Side-chain swaps in a minibinder against a nuclear transport factor 2 family protein

The site posed a problem of mixed chemistry. Acidic side chains, which are costly to take out of water, lay among nonpolar and aromatic ones on a surface of helices, strands and loops. It belonged to a nuclear transport factor 2 family protein from an unclassified Candidatus Hydrogenedentes organism. All structures and outcomes here were computed, and none was measured in an assay.

Target sequence: MKNSRTALMCLLGVFAVAGCQTGMSVDLGRITGSKLSDEEKIALVLEDVQRGMEGRRIYQVLAHVSRSYKDREGRDYEKLREDLNTLLRNYRAIKITRTPPRIRVQGDRARVIDTFGAIAESASPIEYPPMNLQGQVIIMMERFGDTWQIVEWGPIT

Starting binder, 65 residues: NAREILEAMRLLLASDKNFFLVFLIFKLLKGQFEAELAKGVTEEDRREFEGYVVEYEEYERRKLQ

At the start, the binder's second helix made most of the contacts, through F19, F20, L21, F23, I25, K27, L28 and L29. Its K17, in a loop, and L64, in the third helix, also reached the target. Each variant was made from the running best and compared with it, and only swaps that improved on it were carried forward.

For K17H, the predicted outcome was a loss of affinity. The lysine had packed against target E127 and formed a salt bridge with it, whereas the histidine variant could not be placed reliably. Histidine is shorter and mostly uncharged at neutral pH, so it probably could not sustain that pairing.

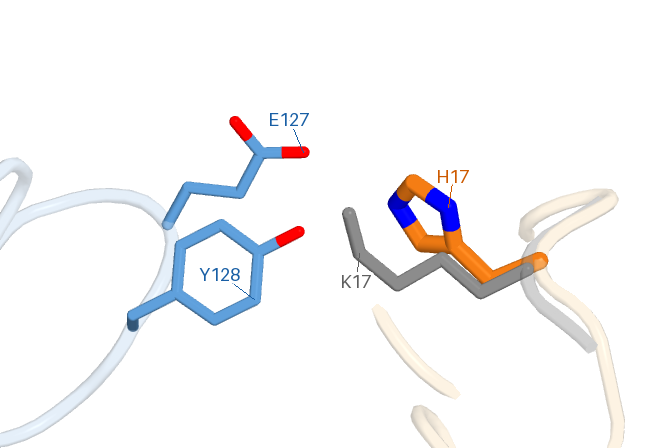
K17H laid onto the earlier design's pose near target E127 and Y128, with the old side chain gray, the new one orange and target residues blue. Only one of the repeated predictions is pictured each time, with dashes for its possible hydrogen bonds; some don't hold up in repeat predictions, and the text doesn't count them.

With F23K, predicted affinity went sharply up, and the variant became the running best. Phenylalanine had rested against target I156, while lysine formed a salt bridge with E73 in a target loop. Pairing with that acid was apparently worth more than the nonpolar contact it replaced.

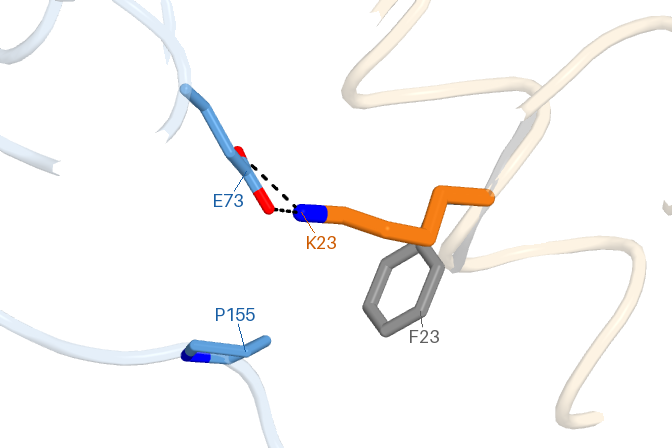
F23K near target E73 and P155, with the old binder laid onto the new pose.

Swapped into the running best, L11R left modelled binding about the same and was set aside. The leucine, in the first helix, had no steady target contact, and arginine only grazed target I126, perhaps too lightly to matter.

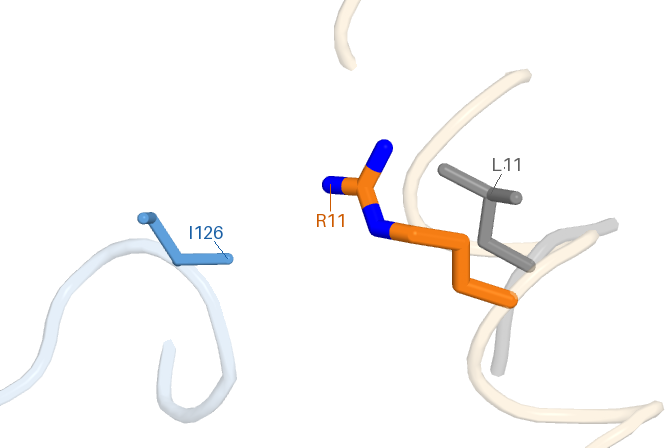
L11R beside target I126.

By the model's reckoning, the F20N variant was a weaker binder than the running best. The ring had lain against D83 and L87 on a target helix. Asparagine met target R75 instead and the binder shifted, suggesting that the large nonpolar side chain had helped seat it.

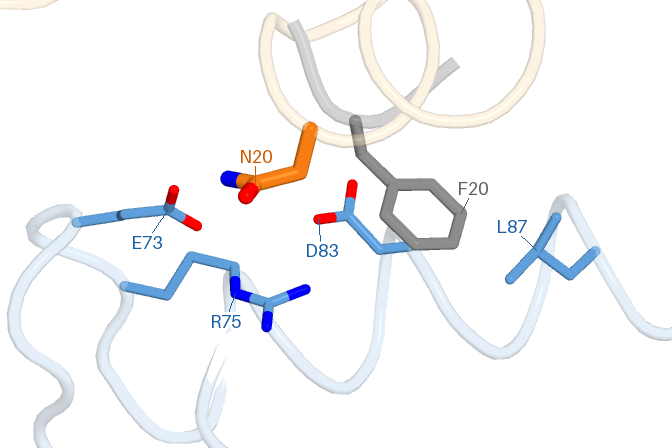
F20N with target E73, R75, D83 and L87.

For R46K, the prediction was essentially no change in affinity. Neither side chain at this third-helix position held a target contact, and the swap preserved the positive charge.

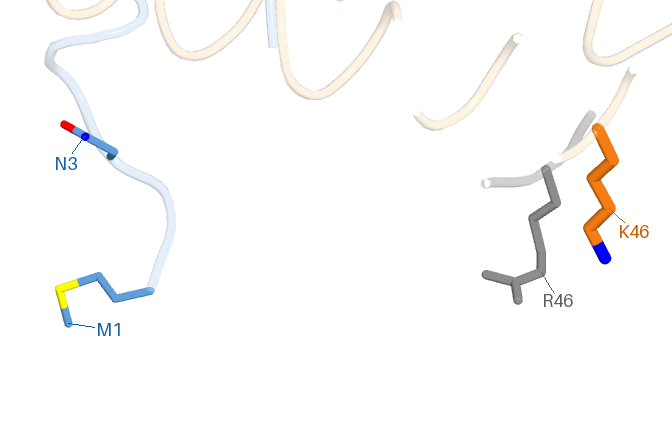
R46K with target M1 and N3.

With R46Y, computed affinity went down. Tyrosine made no lasting target contact either, so the contacts did not explain the loss. Since lysine had been tolerated, a charged, flexible side chain may have suited the binder itself here.

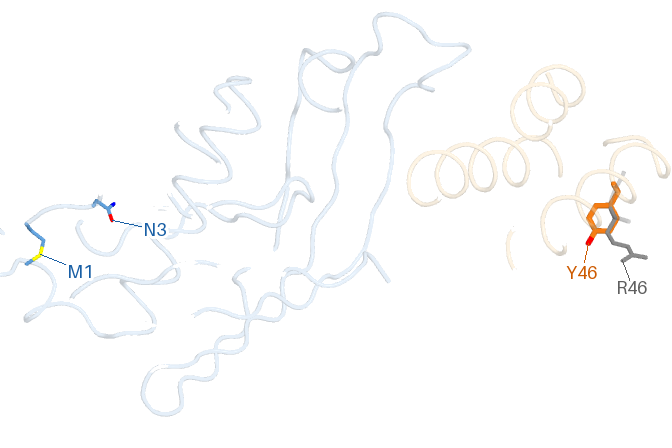
R46Y with target M1 and N3.

Swapped in together, N18P and L21M did not appreciably alter predicted binding and were not kept. Proline in the binder's loop gave up a faint contact with target D83. Methionine retained leucine's contacts with target T86 and Y128 and added target L87, while binder F20 reached target T86. The extra packing brought no net benefit in this pairing.

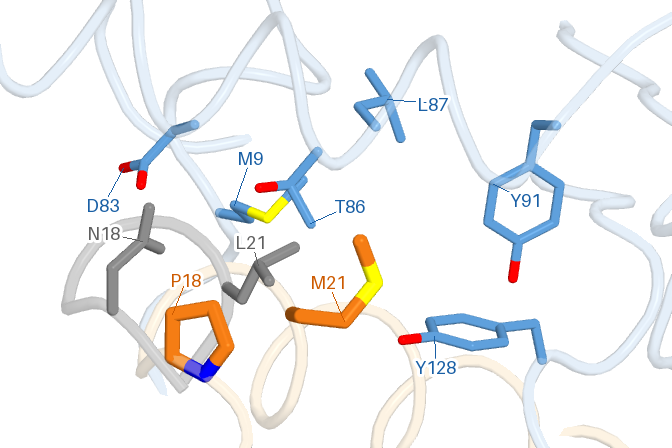
L21M and N18P with target D83, T86, L87, Y91 and Y128.

The model rated the Q32M variant a weaker binder than the running best. This second-helix glutamine had brushed target P129 and P130, and methionine brushed only the former. So small a difference in contact did not clearly account for the result.

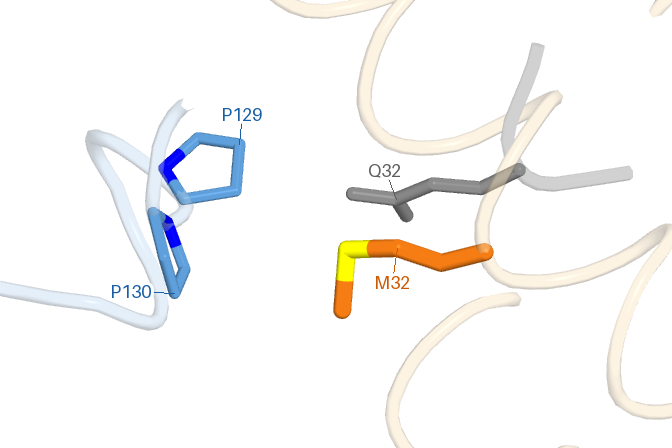
Q32M beside target P129 and P130.

For L28F, the predicted outcome was a large loss of affinity. Leucine had fitted against target P129, M131 and L133, where a loop ran into a strand. The variant had no dependable placement, possibly because the larger, rigid ring lacked room there.

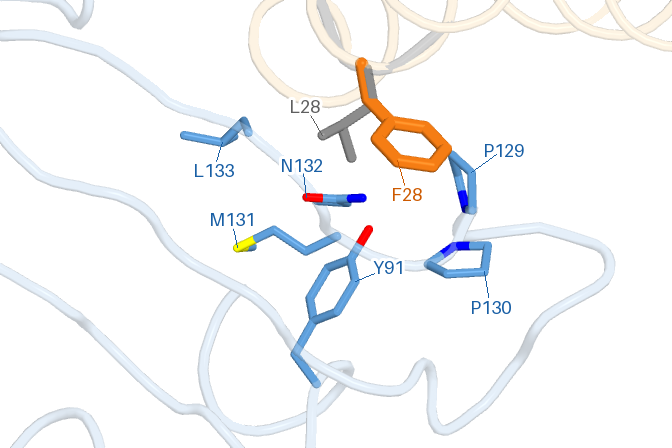
L28F laid onto the earlier design's pose near target P129, M131, N132 and L133.

With E50L and L64Y, both in the third helix, predicted affinity fell. Position 50 had no steady target contact before or after. Tyrosine kept leucine's packing against target E73 and added a hydrogen bond to it, but the binder moved. Either that movement or the loss of the binder's glutamate might have outweighed the new bond.

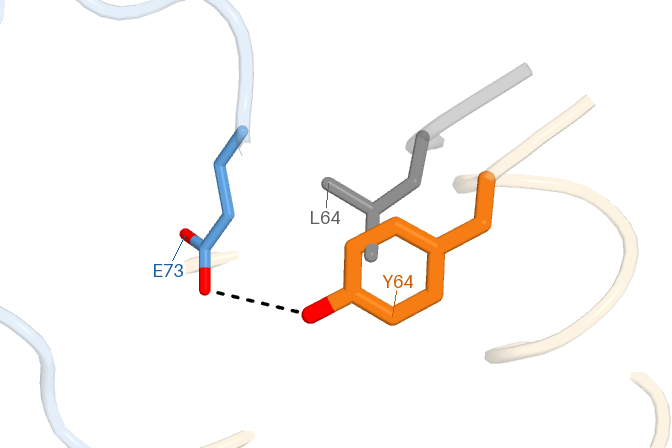
L64Y beside target E73.

Introduced into the running best, K17Y and K23Q severely impaired modelled binding. Binder K17 had paired with target E127 and leaned on target Y128, and binder K23 had paired with target E73. The variant could not be positioned with confidence. Removing both salt bridges was a plausible cause, although each swap's share was unknown.

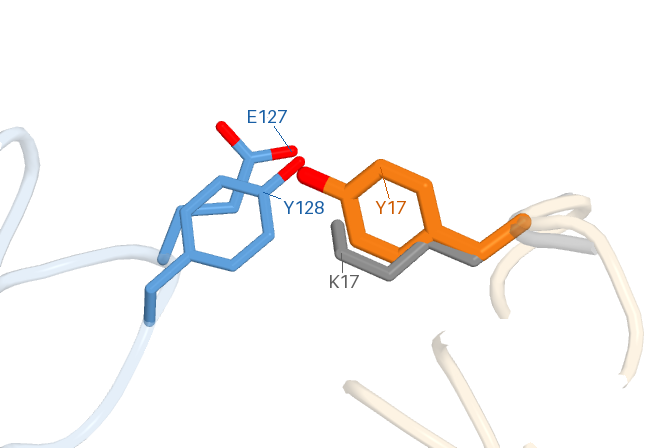
K17Y laid onto the earlier design's pose near target E127 and Y128.

As modelled, the variant with F19N and K27Q was a far weaker binder than the running best. The phenylalanine had packed against target E73 and the lysine against target I156, and no reliable pose emerged without them. The shorter amide side chains may have offered too little nonpolar surface, but neither swap was tried alone.

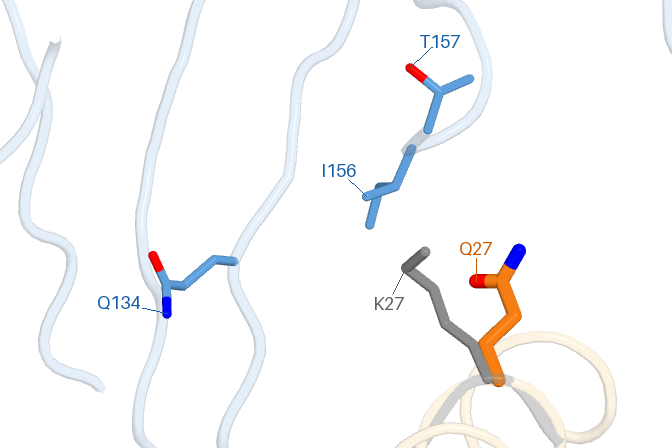
K27Q laid onto the earlier design's pose near target Q134, I156 and T157.

For L21M with L28S, the predicted outcome was a gain of affinity, and both swaps joined F23K in the running best. Methionine extended leucine's contacts with target T86 and Y128 to target L87 and Y91. Serine let go of target P129 and M131, stayed against target L133 and hydrogen-bonded to the backbone of target N132. Elsewhere, binder K17 gained a hydrogen bond to the backbone of target E127, binder L24 settled against target L87 and M131, and binder I25 lost target Y128.

A small hydroxyl side chain may have let the helix approach the target's strand, which would also fit the poor showing of phenylalanine at position 28. Still, neither swap was isolated, since the earlier L21M had come with N18P.

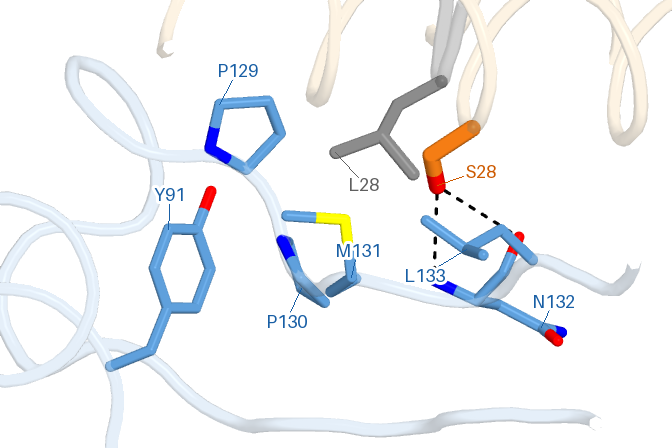
L28S with target P129, M131, N132 and L133.

With F19R, computed affinity dropped steeply. The phenylalanine by then only skimmed target E73, and arginine held no target contact despite being opposite in charge to that acid. The contacts did not explain so large a loss, though the ring may have supported the binder's own structure.

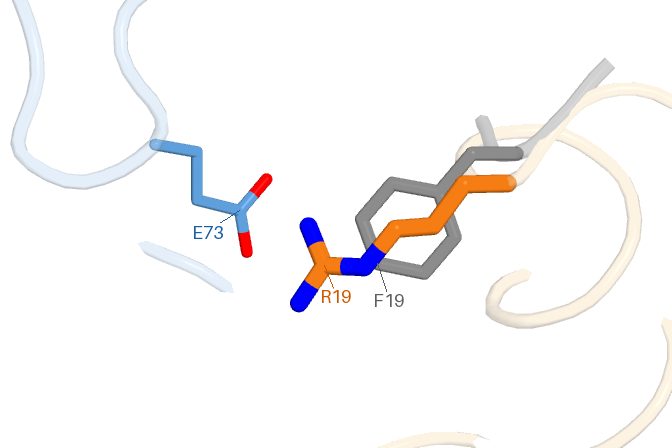
F19R beside target E73.

Swapped into the running best, I25L and L64A greatly weakened predicted binding. Leucine kept isoleucine's contact with target P129 and added target Y91, while alanine lost the contact with target E73. Binder K27 gained target L133, but binder M21 came away from target L87. The lost packing may have mattered more than the new, and either swap could have been responsible.

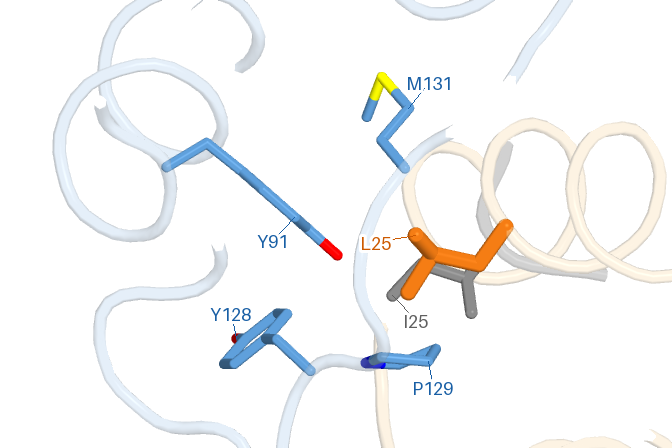
I25L with target Y91, Y128, P129 and M131.

By the model's estimate, the variant with L11P and F20A bound far more weakly than the running best. The leucine had lightly touched target I126, and the ring had covered target D83 and L87. No trustworthy pose was found for the variant. Proline could have disrupted the first helix, and alanine removed a ring whose value F20N had already suggested.

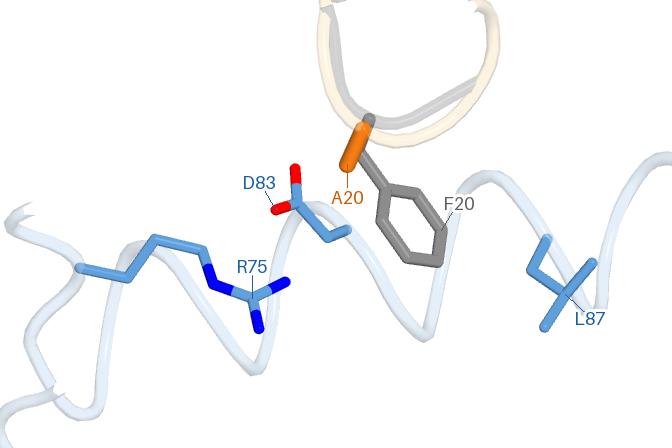
F20A laid onto the earlier design's pose near target R75, D83 and L87.

For L11R, now made alongside binder M21 and S28, the prediction was a gain of affinity, and the variant became the running best. Arginine packed against target I126, which leucine had only grazed. The same swap had been neutral earlier, so the intervening changes may have brought its long side chain within useful reach.

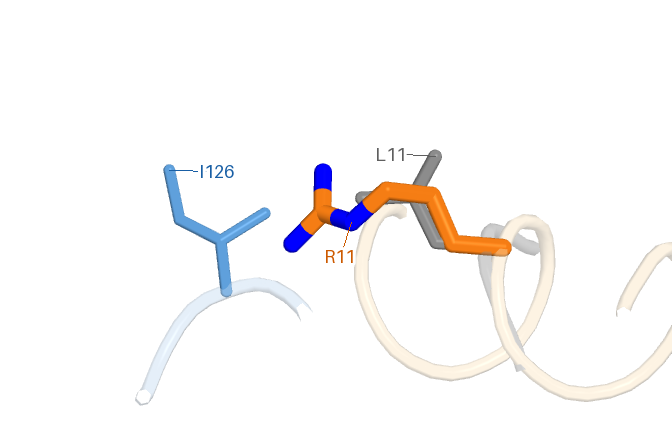
L11R beside target I126.

The overall best design carried L11R, L21M, F23K and L28S. It was predicted to bind far better than the start, and its interface was modelled with confidence.

Final binder: NAREILEAMRRLLASDKNFFMVKLIFKSLKGQFEAELAKGVTEEDRREFEGYVVEYEEYERRKLQ

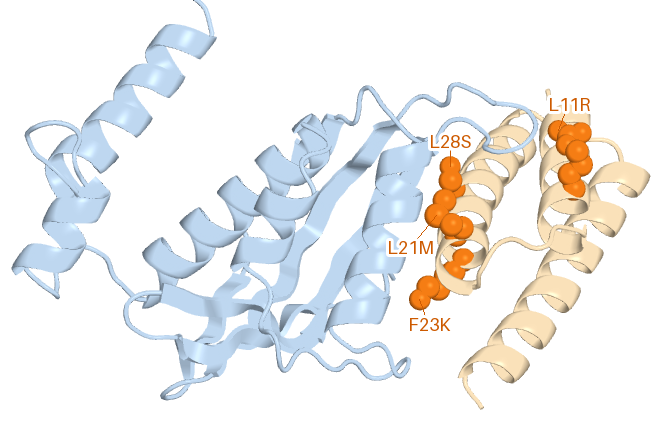
The whole final complex, with the target pale blue, the binder pale orange and the side chains that differ from the start as orange spheres.

Against this target, the predictions favored a helix with a nonpolar face and well-placed lysines beside it. On the binder, that meant an aromatic F20 against target D83 and L87, a flexible M21 spanning target T86, L87, Y91 and Y128, and aliphatic L24, I25 and L29 together covering target P129, M131 and L133. A small, hydrogen-bonding serine was favored at position 28, at least in company with M21. Binder K17 engaged target E127, and binder K23 formed a salt bridge with target E73. The binder's R11, K27 and L64 completed the packing against target I126, I156 and E73, respectively.

The predictions disfavored a bulky ring at binder position 28, histidine at 17, and replacing the phenylalanines at 19 and 20 with the polar or charged residues tried. They also went against methionine at 32 and tyrosine at 46, for less clear reasons. Added contacts or positive charge were not enough in themselves: a new basic side chain raised predicted affinity only where it found a steady partner on the target.